Shaping a minibinder against an oomycete phosphatase regulatory protein

The target is an oomycete protein containing a serine/threonine-protein phosphatase 4 regulatory subunit 3-like central domain, and the sequence used here may be just one domain of it. The site is a largely helical surface of leucines, phenylalanines and valines, with a few charged residues and adjoining loops.

Target sequence: MWSTAGSLFNISSPLSDLLDKEDYTLEQVLEEDELIQEVKSRNVKLLQFLSKEETVRKLVYYVTRKAEDGDGDMIAIKYPFMSCEVLCCDIMCITETLSTASNGAIVEDLFGLLSQPAPLNSRLAGYFEKVVLSCRFWVVVL

The starting design is a helical minibinder of 65 residues: DEEAEEAARQAIRLFLNAKVNDEDDDDVLDRVTRLLSKYDGNDFVRFLRRFFRFFFRREKKKKKK

Predicted starting complex, target first:
């Protein structure tokens, strides 16, 4: 009995269980410890979710959002950090969405960080640097 | 390609430091463009040069409005 429980009931990870649900949020995904490992392992269901235009737009939002007083650690640190880590994995389907979706609107959002009132927040500048240097499938036709 | 990547890193850092310190965008753009021009054979460098030029033109139009 116990020998079959591991192979029958719990062959999936918490992230895999989350992805099997009908509704889940990017924030729930960003909280999963396995996220970056599964992105690098090219988990198909995970990459399908992360490459959606809506999802990539939120990833860019988190790495460019201006910090506000009263932000909790999740919004101020965890979600921006994990979003940056996802984008930095240089996964083709994700970077293709970043580069081309809505005629480059997401790239404009990313570089829109540079329009924030001076001085530019150094944490956000760091995220911008990491993302721009890591994404190698930039559209030349821009 | 290591030299091109290092030039891209320098260009991005130079630009970001200028924005953090509120330096003149036109001066920074000139320096960034010059730094990157040596590596036009690299696709990423070409993208960065085009994007920096496009971005600064957009910012000038926004400021005039």

All structures and outcomes here come from computer prediction, and none has been measured in a laboratory. Each mutant is made from the best design so far, called the baseline, and compared with it. The first baseline is the starting design, which cannot be placed reliably on the target.

The first mutant, I12→K in the binder's first helix, weakens the modelled interaction. Neither version docks convincingly, so contacts cannot explain the loss, although a charge may be unwelcome in place of this hydrophobic side chain.

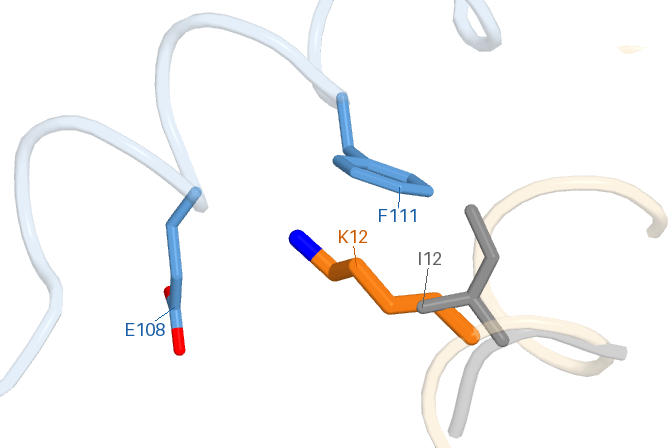
I12→K near target E108 and F111, with the old binder laid onto the new pose, the old side chain gray, the new one orange and target residues blue. Each close-up shows one of several predicted models, with close polar atoms joined by dashes; only those that persist from model to model count as bonds in the text.

With L16→F, one turn along the helix, the predicted interaction also gets weaker. The aromatic ring may be too bulky, but there is no dependable pose in which to check. L16 stays.

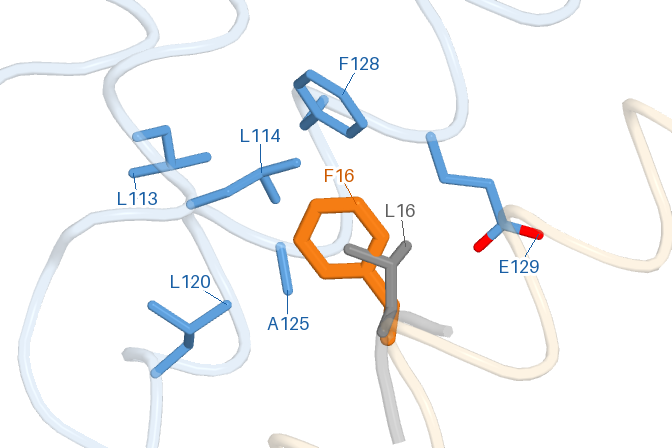
L16→F among target L114, L120, A125, F128 and E129.

E59→L, in the binder's third helix, leaves the modelled interaction about the same. Trading an acid for a hydrophobic side chain does not settle the binder's placement, and the change is dropped.

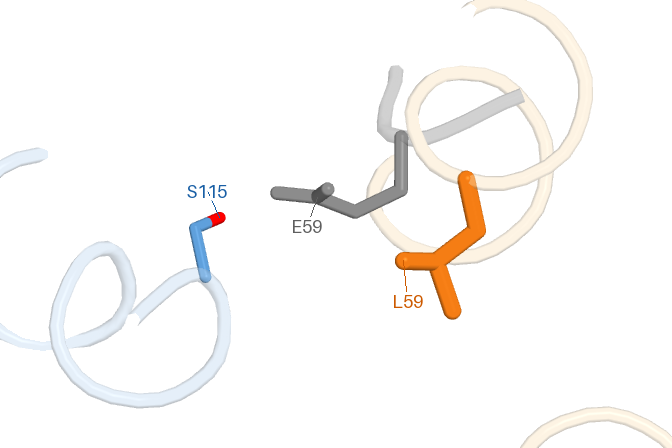
E59→L beside target S115.

The double change A8→Q/L16→V gives a weaker computed interaction. The first helix gains a polar side chain and has a hydrophobic one shortened. With the pose still uncertain, neither change can be singled out.

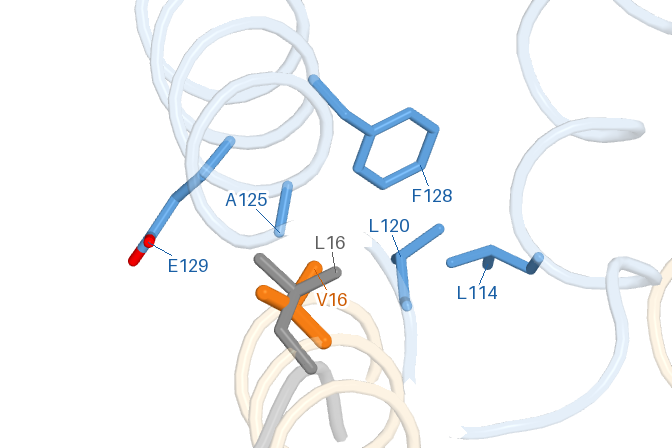
L16→V with target L114, L120, A125, F128 and E129.

Reversing a charge in the first helix, K19→E, weakens the predicted interaction. This position may prefer a positive side chain, though no trustworthy contacts are available to show why.

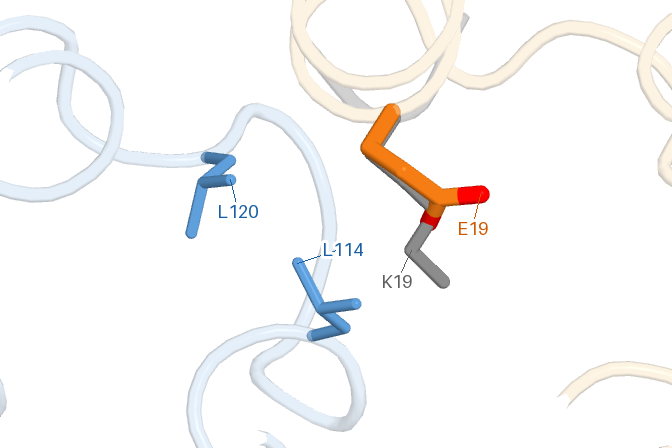
K19→E near target L114 and L120.

Next door, V20→F makes the modelled interaction weaker as well. A large ring replaces a small branched side chain, and the placement remains unresolved. The starting design is still the baseline.

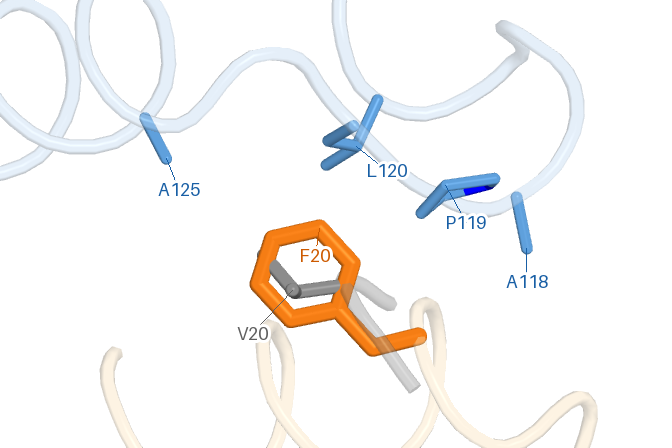
V20→F with target A118, P119, L120 and A125.

F15→Y, also in the first helix, makes the modelled interaction stronger. The binder now takes up a well-defined position, with its Y15 resting against target L114. The only added group is a hydroxyl, and this nonpolar contact does not reveal why it helps. The mutant becomes the baseline.

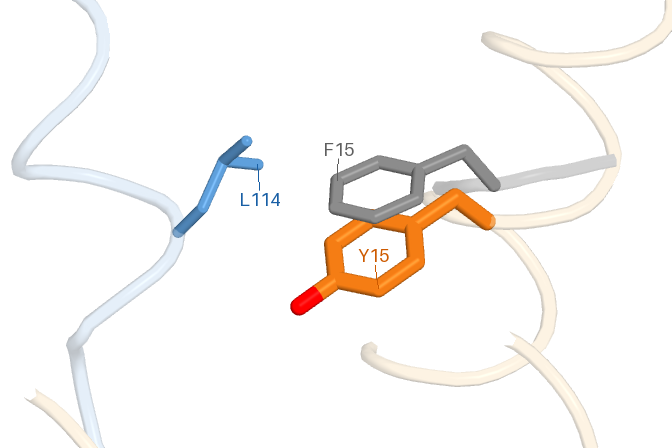
F15→Y beside target L114.

The combination I12→V/K19→R/D43→P/F51→Q strengthens the predicted interaction. Binder I12 lies against target V132 and L133, whereas the smaller V12 meets E129 and L133. Binder R19 does what the lysine does, hydrogen bonding to the backbone of target L114 and Q116, leaning on L120 and sharing a main-chain hydrogen bond with it. In the third helix, position 43 only grazes target L142 as either residue, while Q51 keeps the phenylalanine's contact with target F111 but loses V107. These contacts identify no clear source of the gain, and all four changes are carried forward.

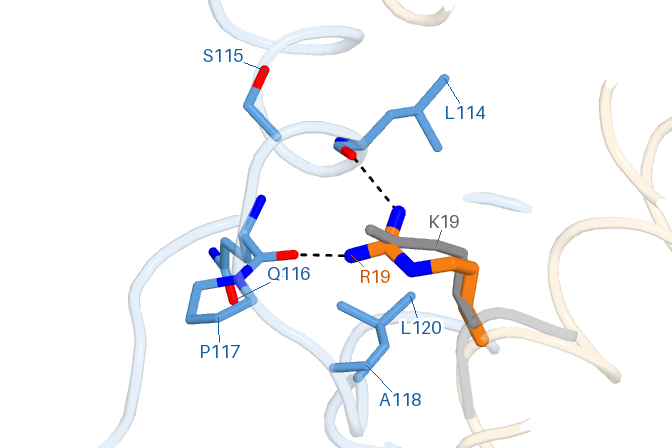
K19→R with target L114, S115, Q116 and L120.

V20→I makes little difference to the computed interaction. Valine touches target L120 and S122, while isoleucine touches S122 and A125, and binder D22 loses its contact with target P119. The extra carbon seems to rearrange the packing without improving it, so V20 is retained.

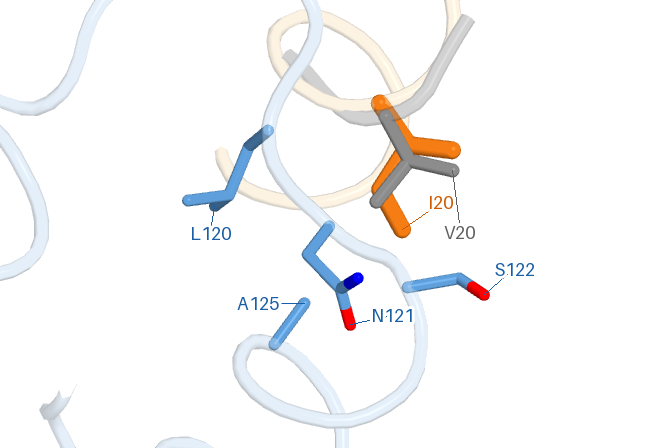
V20→I among target L120, N121, S122 and A125.

With V12→F/R58→G, the modelled interaction gets much weaker. In the baseline, binder V12 sits against target E129 and L133, and binder R58 just brushes target S115. The mutant no longer has a reliable pose. Phenylalanine may crowd the interface, glycine may destabilize the third helix, or both may contribute. Neither is kept.

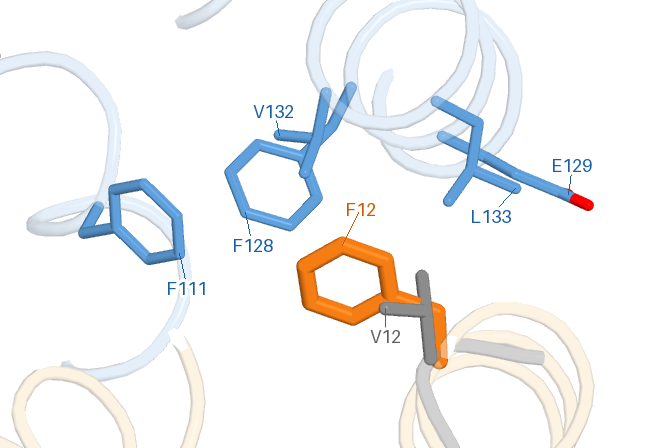
V12→F with target F111, F128, E129, V132 and L133.

The predicted interaction is essentially unchanged by Q51→E. Both side chains rest on target F111, which suggests that their similar shape matters more here than their charge. The baseline keeps Q51.

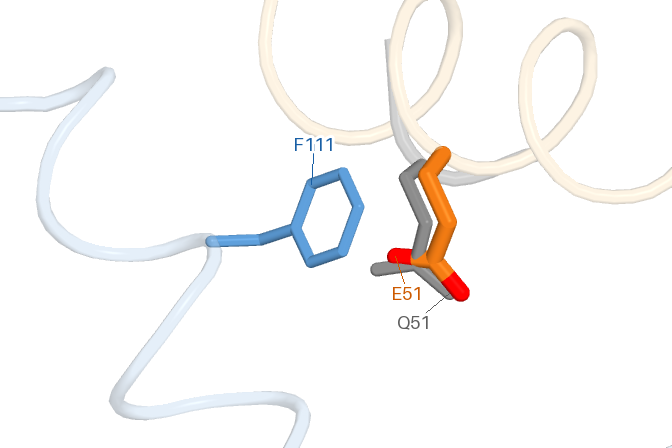
Q51→E beside target F111.

F54→K/F55→V, in the third helix, yields a stronger modelled interaction. Binder F54 has no consistent partner, while K54 comes just within reach of the oppositely charged target E108. Binder F55 covers target F111, G112 and L114, a footprint that shrinks to L114 with valine. Elsewhere, binder V12 gains target F128, binder Y15 gains a hydrogen bond to the target L114 backbone, and binder F47 loses target F137. Removing two large rings may let the helices settle differently, but the two effects cannot be separated. Both changes enter the baseline.

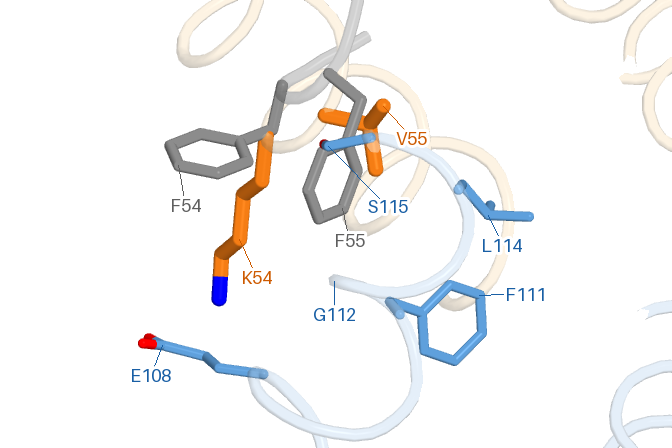
F54→K/F55→V with target E108, F111, G112, L114 and S115.

After R13→Y in the first helix, the computed interaction holds about level. Arginine forms a salt bridge with target E129, which tyrosine scarcely reaches, and the hydrogen bond from binder Y15 disappears too. Neither polar contact therefore appears essential. R13 stays.

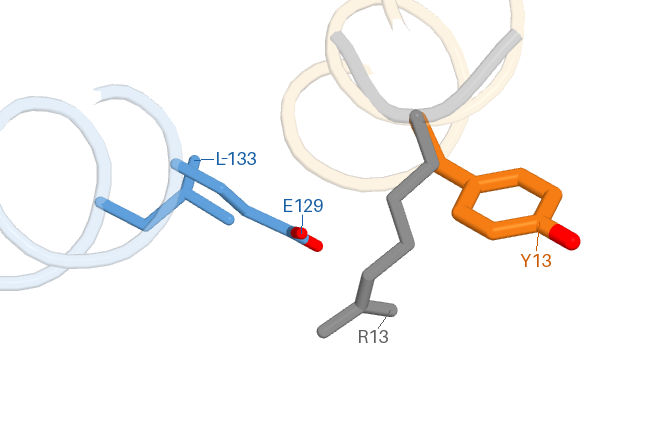
R13→Y near target E129 and L133.

V20→Y weakens the modelled interaction sharply and is discarded. Valine nestles against target L120 and S122, but tyrosine only skims them, and binder Y15 again loses its hydrogen bond. Since R13→Y loses that bond at no evident cost, poor fit is the likelier cause. Both aromatic residues tried at position 20 fare worse while isoleucine is tolerated, pointing to limited room.

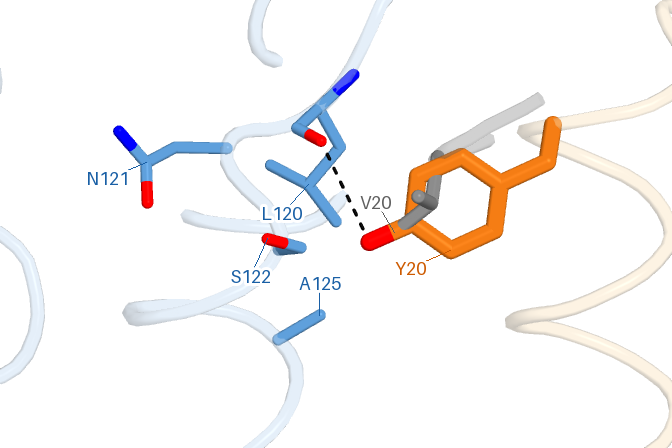
V20→Y among target L120, N121, S122 and A125.

With Y15→V, the predicted interaction gets stronger. Valine gives up the hydrogen bond to target L114 but still lies against that residue, and binder F52 gains a contact with target F111. A compact side chain may allow the third helix to pack more closely, although size alone cannot explain why tyrosine outperforms phenylalanine earlier. V15 joins the baseline.

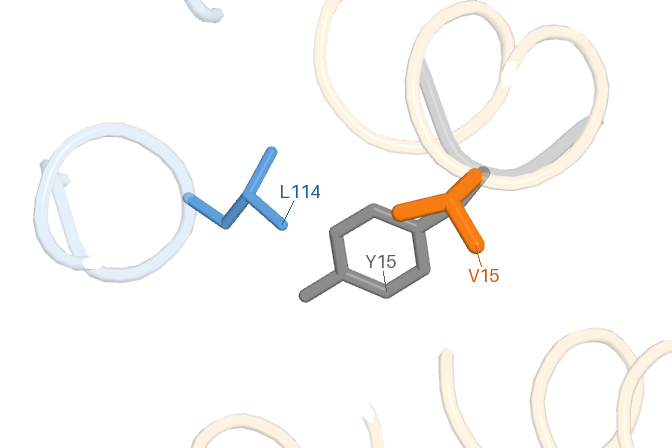
Y15→V beside target L114.

E59→L, made on this new baseline, strengthens the modelled interaction and is kept. Glutamate makes no lasting contact, whereas leucine settles on target S115, and binder K62 gains a hydrogen bond to the backbone of that serine. The same change is neutral in the starting design, so its benefit probably depends on the rest of the binder holding this end of the helix near the target.

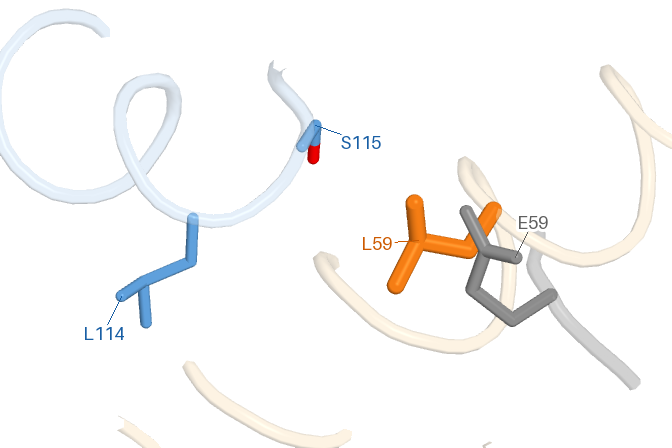
E59→L with target L114 and S115.

E5→R/F47→M leaves the computed interaction much as it is. Binder position 5 exchanges a salt bridge with target R136 for a hydrogen bond to the target L133 backbone. Binder M47 retains the phenylalanine's contacts with target F111 and W138 and swaps V107 for V140. The changes may each be neutral or may offset one another, and neither is adopted.

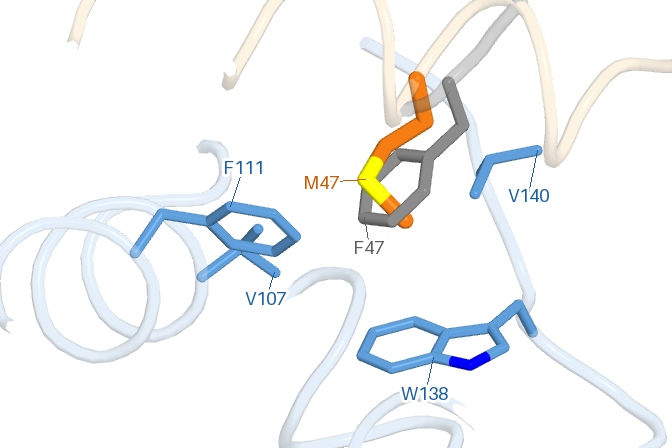
F47→M among target V107, F111, W138 and V140.

The best design is thus the baseline carrying I12→V/F15→V/K19→R/D43→P/F51→Q/F54→K/F55→V/E59→L. Its modelled interaction is far stronger than that of the starting design, and its interface is predicted with confidence.

Final sequence: DEEAEEAARQAVRLVLNARVNDEDDDDVLDRVTRLLSKYDGNPFVRFLRRQFRKVFRRLKKKKKK

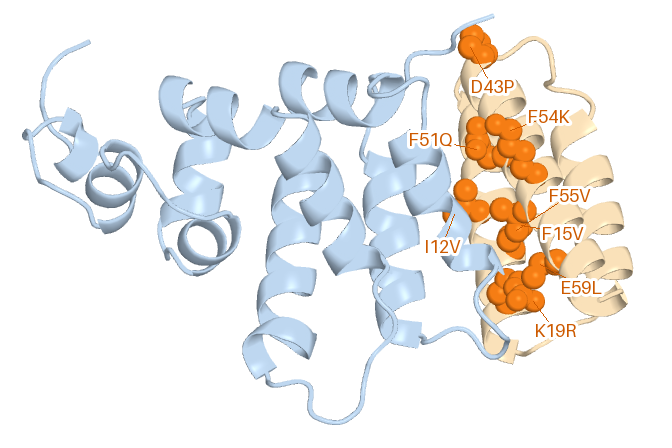
The whole final complex, with the target pale blue, the binder pale orange and side chains that differ from the start as orange spheres.

Against this target, the predictions favor a hydrophobic face built from two binder helices. On the first, V12 and L16 together cover target A125, F128, E129 and L133, while V15 meets target L114 and V20 meets target L120. On the third, F44 and F47 reach target W138 and nearby hydrophobic residues, and L48, Q51, F52 and V55 gather around target F111. Compact aliphatic side chains suit binder positions 15 and 20, and leucine suits position 59 once the binder is seated. Valine also serves at 12 and 55, though each is supported only as part of a combined change.

Around this core, the favored design places long, positive side chains near the target backbone, with binder R19 bonding to target L114 and Q116 and binder K62 to target S115. Binder E5, R13 and K54 form salt bridges with target R136, E129 and E108, respectively, although the first two appear replaceable. The predictions argue against aromatic rings at binder positions 16 and 20, lysine at 12 and glutamate at 19, and against pairing phenylalanine at 12 with glycine at 58.